Q: The target is flavodoxin, a small electron-transfer protein, from Coriobacteriales. Its sequence is: MAKALVAYFSASGTTKRVAKRLAKAAGADLFRIEPEVPYTSADLNWRDRQSRTTKEKNDHSIRLALKGAVLDVSGYDVVYVGFPIWWYTSPNIVNTFLESADFSGKTIVPFATSGGNNAAASSCDLTPSAPGAQGEPGVFLNGATDARLVKLVQQYA

The starting binder is a nanobody: QVQLVESGGGLVQAGGSLRLSCAASGRTLSDYPVAWFRQAPGKEREFVAAVFRLGGTAYADSVKGRFTISRDNAKNTVFLQMNSLKPEDTAVYYCAADELVFSIRDPEDYDYWGQGTQVTVSS

Predicted structure:
């Protein structure tokens, strides 16, 4: 039986709620990806071209410090990586997380919520930050039923 | 109901080692994420290390490479091996557990706590 981790970043709580349900369906451990400097409401204003998130989206080389924890992922076979989509892409903090540990030999399954769609989710390629991992197409899980979450989990069981 | 009891604290010189134990009764710890926190006088309780249900671990930056958390399910016990101790590691150490933990670093996510064990590191 594959050992699973659900790692997620959530700014507004939508990803957190899906991650909890996915972790329950997978019998997975749950880990919150947290930036050392939290996002404020002003930071999250996507209409402001000078906001923190707009700047981060426009410069994919930016890496945000993680809040003080070093995660050992060696025991997991499958890692679901959850995040809100910001302007059709994943937040840079997700790349920081994947670069903070050795994911070689693991299956990485991105899942996305919030302002995206299935096309945006499936185009998020996190494998450059997880060398040696098997990257899967991301899935959009807004409004996903428990049955859909179970089906997703069975695909990677 | 999980009841947690820490032991293994004490006085040690800088550079020394201690091994803390968190023993549980009432329920098996194998079903829970378990964390160690510490609180120095006049400071807030801060995260030290955690072990997840499936065996994943996480450490605060200040202790990584020096501390090792482990779980022995047969003994229903979680350990914190503390090496290369520094005076700034002086604190009361608490173990904590909860069935559902969203942020392992936040003390408010844990309902079950031990009484604490004092660790004092002299220069």
């Amino acid at each position: 039986m594959a050992k699973a981790l659900v790692a997620y970043f959530s700014a507004s709580g939508t990803t957190k709620r899906v991650a909890k349900r996915l972790a329950k369906a997978a019998g997975a451990d749950l880990f919150r990806i947290e930036p050392e400097v939290p996002y404020t409401s002003a930071d999250l204003n996507w209409r402001d071209r000078q906001s923190r998130t707009t700047k981060e989206k426009n410069d994919h080389s930016i890496r945000l410090a993680l809040k003080g924890a070093v995660l050992d992922v060696s025991g997991y076979d499958v890692v679901y990586v959850g995040f809100p989509i910001w302007w059709y892409t994943s937040p840079n903090i997700v790349n920081t997380f994947l670069e903070s540990a050795d994911f070689s030999g693991k299956t990485i399954v991105p899942f996305a919520t919030s302002g995206g769609n299935n096309a945006a989710a499936s185009s998020c390629d996190l494998t450059p930050s997880a060398p040696g991992a098997q990257g899967e197409p991301g899935v959009f899980l807004n409004g996903a039923t428990d049955a859909r979450l179970v089906k997703l989990v069975q695909q990677y069981a | 109901q999980v009841q947690l009891v820490e032991s293994g604290g004490g006085l040690v010189q800088a550079g020394g080692s201690l091994r803390l134990s968190c023993a549980a009764s009432g329920r098996t710890l194998s079903d829970y994420p378990v964390a160690w926190f510490r609180q120095a006088p006049g400071k807030e309780r801060e995260f030290v290390a955690a072990v997840f249900r499936l065996g994943g671990t996480a450490y605060a930056d200040s202790v990584k490479g020096r501390f090792t958390i482990s779980r022995d399910n047969a003994k229903n016990t979680v350990f914190l091996q503390m090496n290369s101790l520094k005076p700034e590691d002086t604190a009361v150490y608490y173990c904590a557990a909860d069935e559902l933990v969203f942020s392992i670093r936040d003390p408010e996510d844990y309902d079950y706590w031990g009484q604490g064990t004092q660790v004092t590191v002299s220069s």

Where does it sit?

A: Its CDR2 and CDR3 loops meet the target's D29–R32 strand, the helix carrying K16 and K20, and the loop around L71. Numbering is sequential along each chain, not an antibody scheme. All structures and outcomes here are computed predictions rather than laboratory measurements.

Q: Call the best design so far the template, and compare each variant with it. What does the binder substitution F52S do?

A: Predicted binding is much weaker. F52, in CDR2, rests against the target's D29 and L71, and with serine the binder cannot be placed reliably. Serine is probably too small and polar to cover that patch.

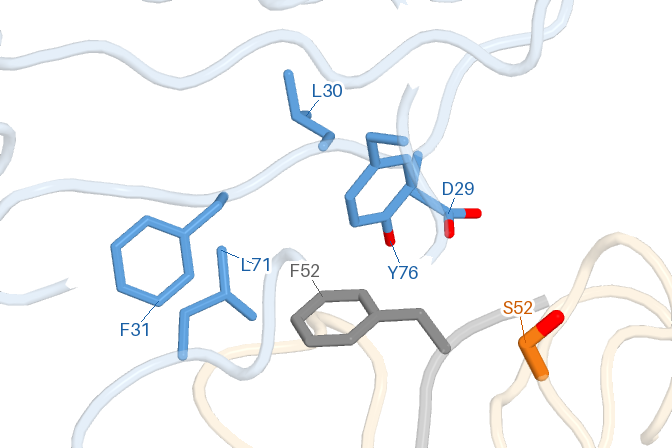
F52S beside target D29, F31 and L71, with the old side chain gray, the new one orange and target residues blue. Here and below, any dashes link polar atoms that lie close in one sampled model; the discussion ignores those that don't recur across predictions.

Q: What about G56L/F102Y?

A: This pair is expected to hurt badly. G56 in CDR2 only grazes target D29, D72 and Y76, while F102 in CDR3 lies against target K16, K20 and L30. The variant has no dependable pose, and this comparison cannot separate the two substitutions.

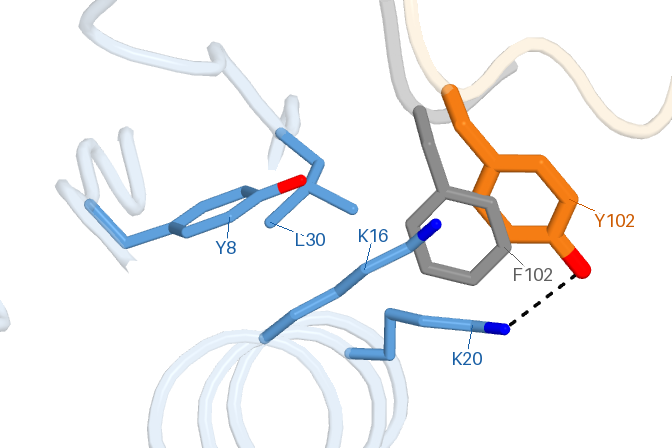
F102Y near target Y8, K16, K20 and L30.

Q: And F52E?

A: Predicted binding falls sharply, and the binder's placement becomes uncertain. Glutamate replaces the ring covering target D29 and L71 with a negative charge, which plausibly repels D29.

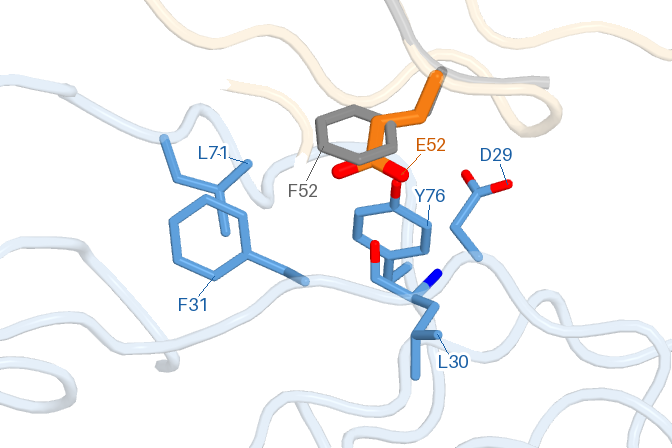
F52E laid onto the earlier design's pose, near target D29, F31 and L71.

Q: How does A58T/Y59M fare?

A: It is expected to hurt. In the template's CDR2, A58 touches target L71 and Y59 makes a backbone-to-backbone hydrogen bond with target V70. Both new residues bond to the backbone of target A69 instead. Binder K64, I104 and R105 also lose their packing against V70, F31 and E34, respectively, suggesting a shifted fit that neither substitution can be blamed for alone.

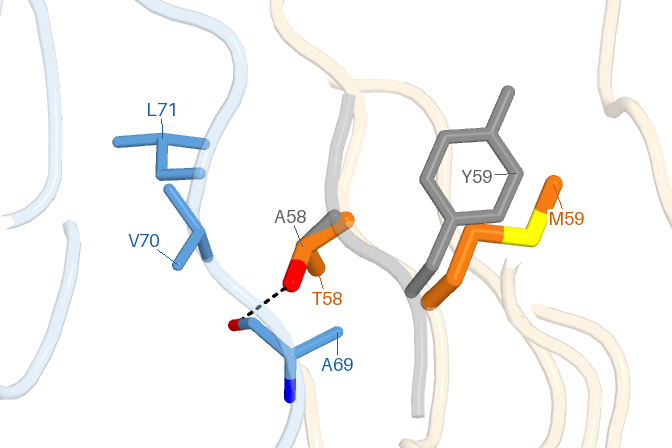
A58T/Y59M alongside target A69, V70 and L71.

Q: What happens with F102L?

A: Predicted binding is about the same, so the template keeps F102. Leucine still lies against target K16 and K20, whose long side chains offer nonpolar surface. Contact with target L30 goes, perhaps offset by a backbone hydrogen bond to target Y8 and by binder S103 settling against R32.

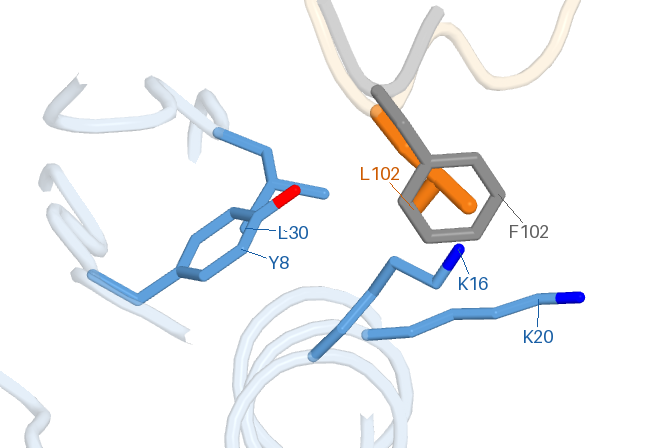
F102L among target Y8, K16, K20 and L30.

Q: And with F52T?

A: Predicted binding is weaker. Threonine touches and hydrogen-bonds to target D29 but no longer reaches L71. Binder F47 gains contact with target A69, while R53 loses its backbone bond to D29, and Y59 and K64 let go of V70. The added hydrogen bond apparently cannot repay those losses.

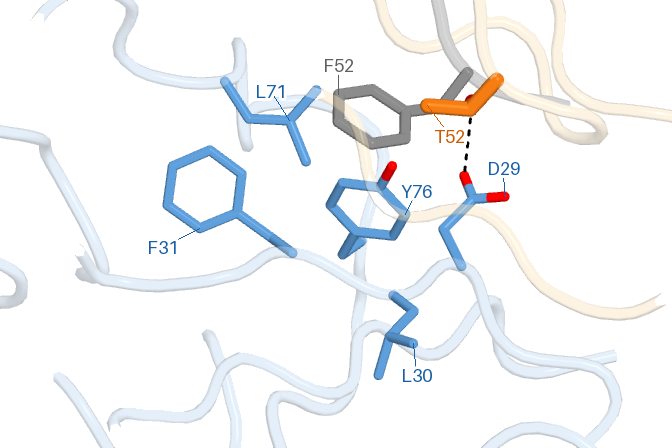
F52T facing target D29, F31 and L71.

Q: What does R105S do?

A: It is expected to help, and this variant becomes the template. R105 in CDR3 forms a salt bridge with target E34, bonds to the backbone of R32 and leans on E34, K67 and A69. Serine merely brushes E34 and K67, while the binder's framework residue F47 gains contact with A69. The lost contacts do not explain a gain, though removing a bulky positive side chain beside target K67 might ease crowding or repulsion.

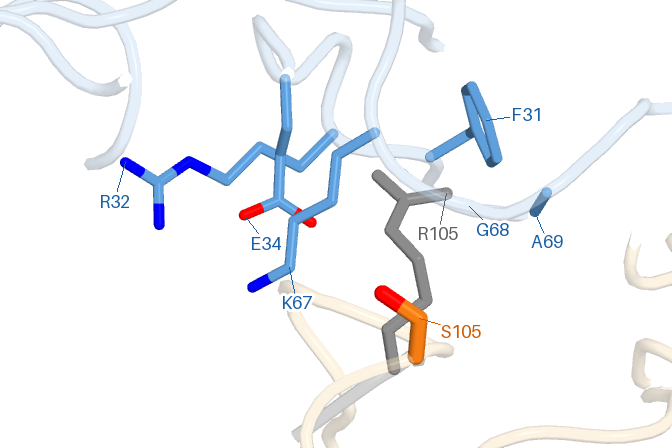
R105S near target R32, E34, K67 and A69.

Q: How about D109E?

A: Predicted binding is stronger, so D109E joins R105S in the template. Neither aspartate nor glutamate at this CDR3 position touches the target consistently. Binder F102 gains contact with target Y8, so the effect may be indirect, but its cause is unclear.

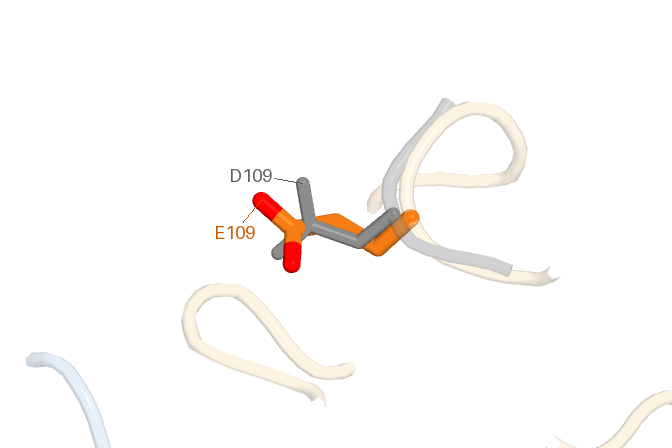
D109E, with no target residue close enough to be drawn.

Q: What comes of F52L/G56S?

A: Together they are expected to help, and both enter the template. Leucine preserves the packing against target D29 and L71. Where glycine hardly made contact, S56 hydrogen-bonds to the backbone of target D72 and to Y76, and also rests against Y76. Binder R53 gains packing on target G27, although L54 loses Y76 and Y59 loses its backbone bond to V70. Serine's new bonds are a plausible reason, but neither substitution is seen alone.

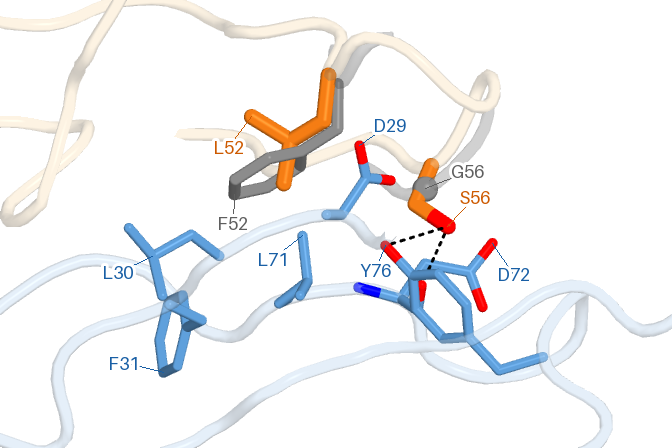
F52L/G56S beside target D29, L71, D72 and Y76.

Q: What about F102Y by itself?

A: Predicted binding is essentially unchanged, and the template stays. Tyrosine keeps phenylalanine's contacts with target Y8, K16, K20 and L30, plus the backbone bond to R32 that this template has. That tolerance points to G56L as the likely problem in G56L/F102Y, although the template differs.

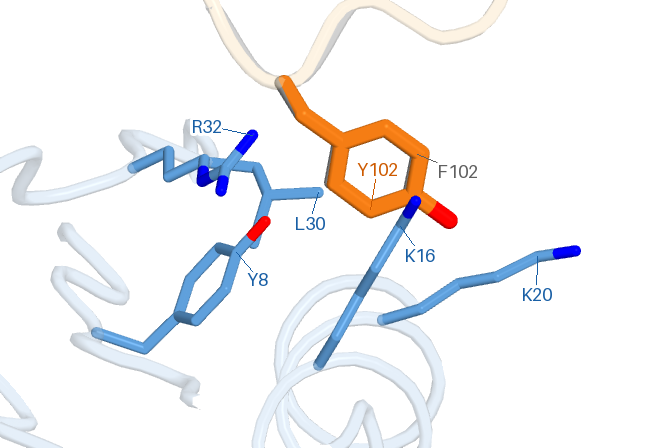
F102Y among target Y8, K16, K20, L30 and R32.

Q: And S56K?

A: It is expected to hurt greatly. The serine hydroxyl beside target D72 and Y76 is gone, and no convincing pose emerges. Lysine might seem a good partner for acidic D72, but this position probably has room only for something small, such as glycine or serine.

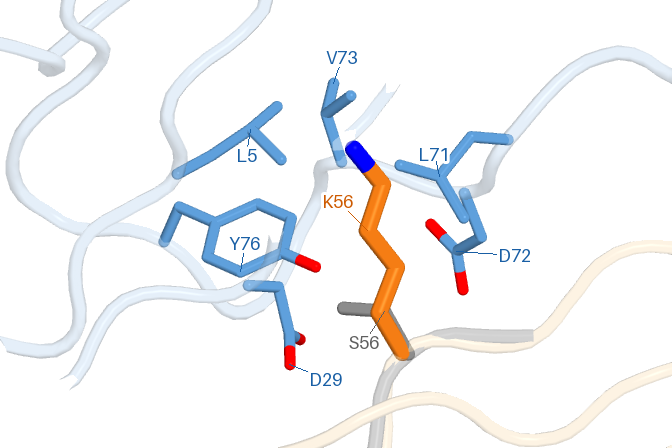
S56K laid onto the earlier design's pose, near target D29, D72 and Y76.

Q: How does V101P/F102Y compare?

A: It makes little difference to predicted binding and is not carried forward. Proline, like valine, only skims target L30. Y102 keeps K16 and K20 and makes a backbone bond to target Y8, but loses the packing on Y8 and L30 and the bond to R32. Elsewhere, binder L100 gains contacts with target K20 and K24 and Y59 regains V70, while L52 loses L71 and R53 its packing on G27. These changes seem to cancel.

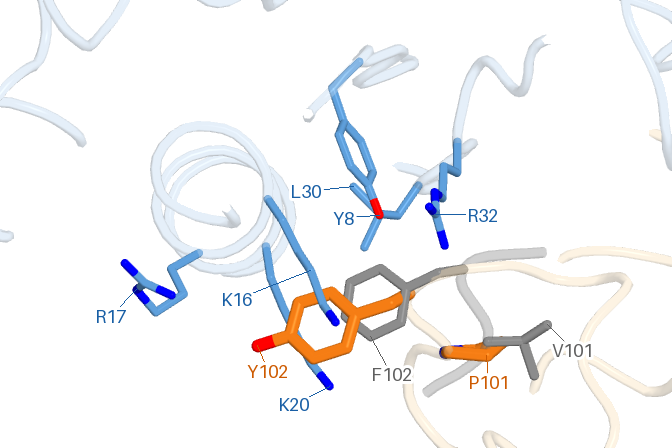
V101P/F102Y near target Y8, K16, K20, L30 and R32.

Q: What does L54D do?

A: Predicted binding is far weaker, with no settled pose. L54 in CDR2 nestles against target A28 and D29, and its backbone bonds to D29. Aspartate removes nonpolar surface and probably brings two negative charges together.

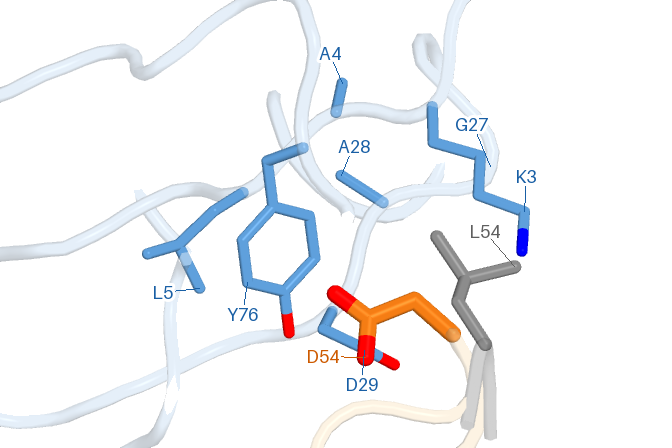
L54D laid onto the earlier design's pose, near target K3, A28, D29 and Y76.

Q: And L54F?

A: This too is expected to hurt severely. Leucine's fit against target A28 and D29 gives way to an uncertain placement. Since phenylalanine is also nonpolar, size and shape appear to matter here as well.

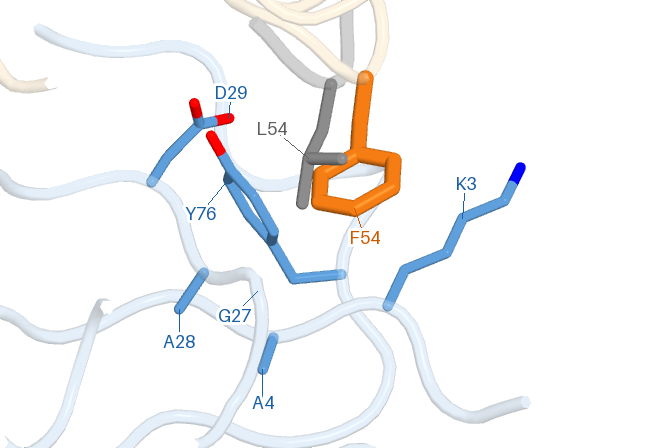
L54F beside target K3, A28, D29 and Y76.

Q: What happens with L52Y?

A: Predicted binding weakens greatly. Tyrosine still lies against target D29 and L71, but binder R53 loses its packing on G27, and I104 its packing on F31. Those losses hardly explain so large a drop. The ring may crowd a loop that now carries S56, or its hydroxyl may suit the patch poorly.

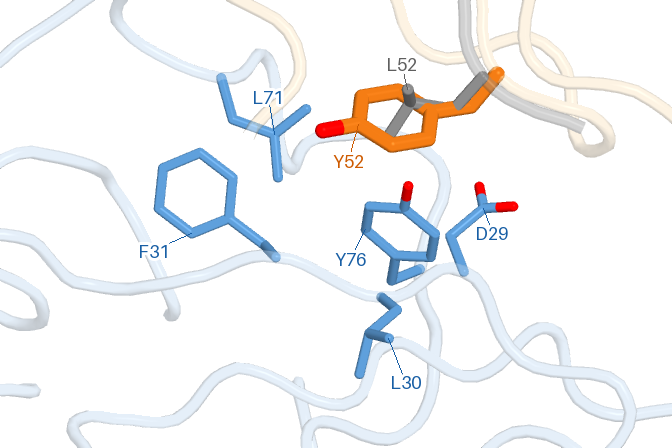
L52Y facing target D29, F31 and L71.

Q: How about V101Y?

A: It is expected to hurt a great deal. Either side chain at this CDR3 position scarcely reaches target L30, yet binder L52 loses L71, L100 loses K20 and F102 loses Y8. New contacts from binder Y59 and K64 to target V70, and from S105 to E34, do not compensate. The larger residue may reshape the loop and tilt the binder.

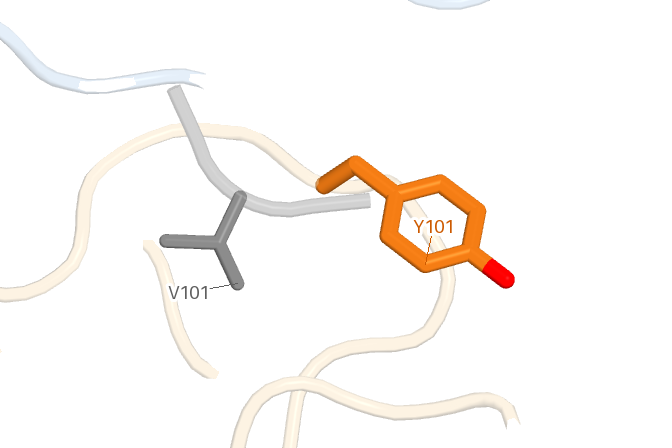
V101Y with the old binder laid onto the new pose and no target residue close enough to be drawn.

Q: Which design is best overall?

A: The template carrying F52L/G56S/R105S/D109E, which has a confidently modelled interface and much stronger predicted binding than the start. Its sequence is: QVQLVESGGGLVQAGGSLRLSCAASGRTLSDYPVAWFRQAPGKEREFVAAVLRLGSTAYADSVKGRFTISRDNAKNTVFLQMNSLKPEDTAVYYCAADELVFSISDPEEYDYWGQGTQVTVSS

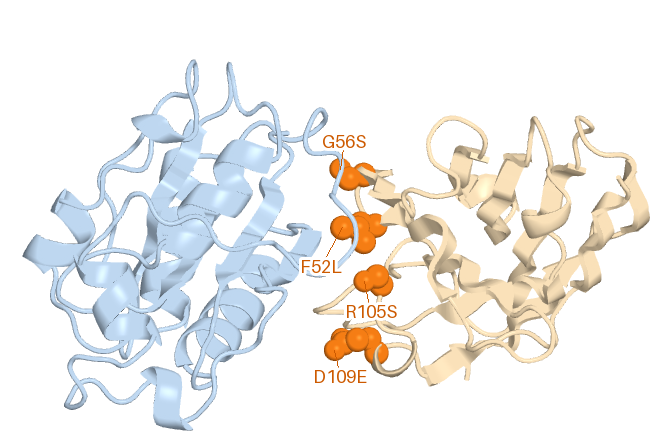
The whole final complex, with the target pale blue, the binder pale orange and side chains that differ from the start as orange spheres.

Q: What does this target want from a binder?

A: The predictions favor a closely fitted CDR2 across target D29, L71 and Y76. That means a nonpolar residue at binder position 52, leucine at 54 and a small residue at 56, with L52 and S56 the best pairing seen. Hydrogen bonds involving backbone atoms tie binder R53, L54 and T57 to target G27, D29 and D72, while A58 and framework F47 cover target L71 and A69.

In CDR3, they favor a sizeable, mostly nonpolar side chain at 102 against target K16 and K20, where phenylalanine, leucine and tyrosine serve about equally. Binder L100, S103 and I104 add contacts with target K20, E34 and F31. Serine is preferred to arginine at 105 despite the lost salt bridge, and glutamate to aspartate at 109 for unclear reasons.

They disfavor acidic residues at binder positions 52 and 54 beside target D29, hydroxyl-bearing residues at 52, phenylalanine at 54, long side chains at 56, tyrosine at 101 and the A58T/Y59M pair.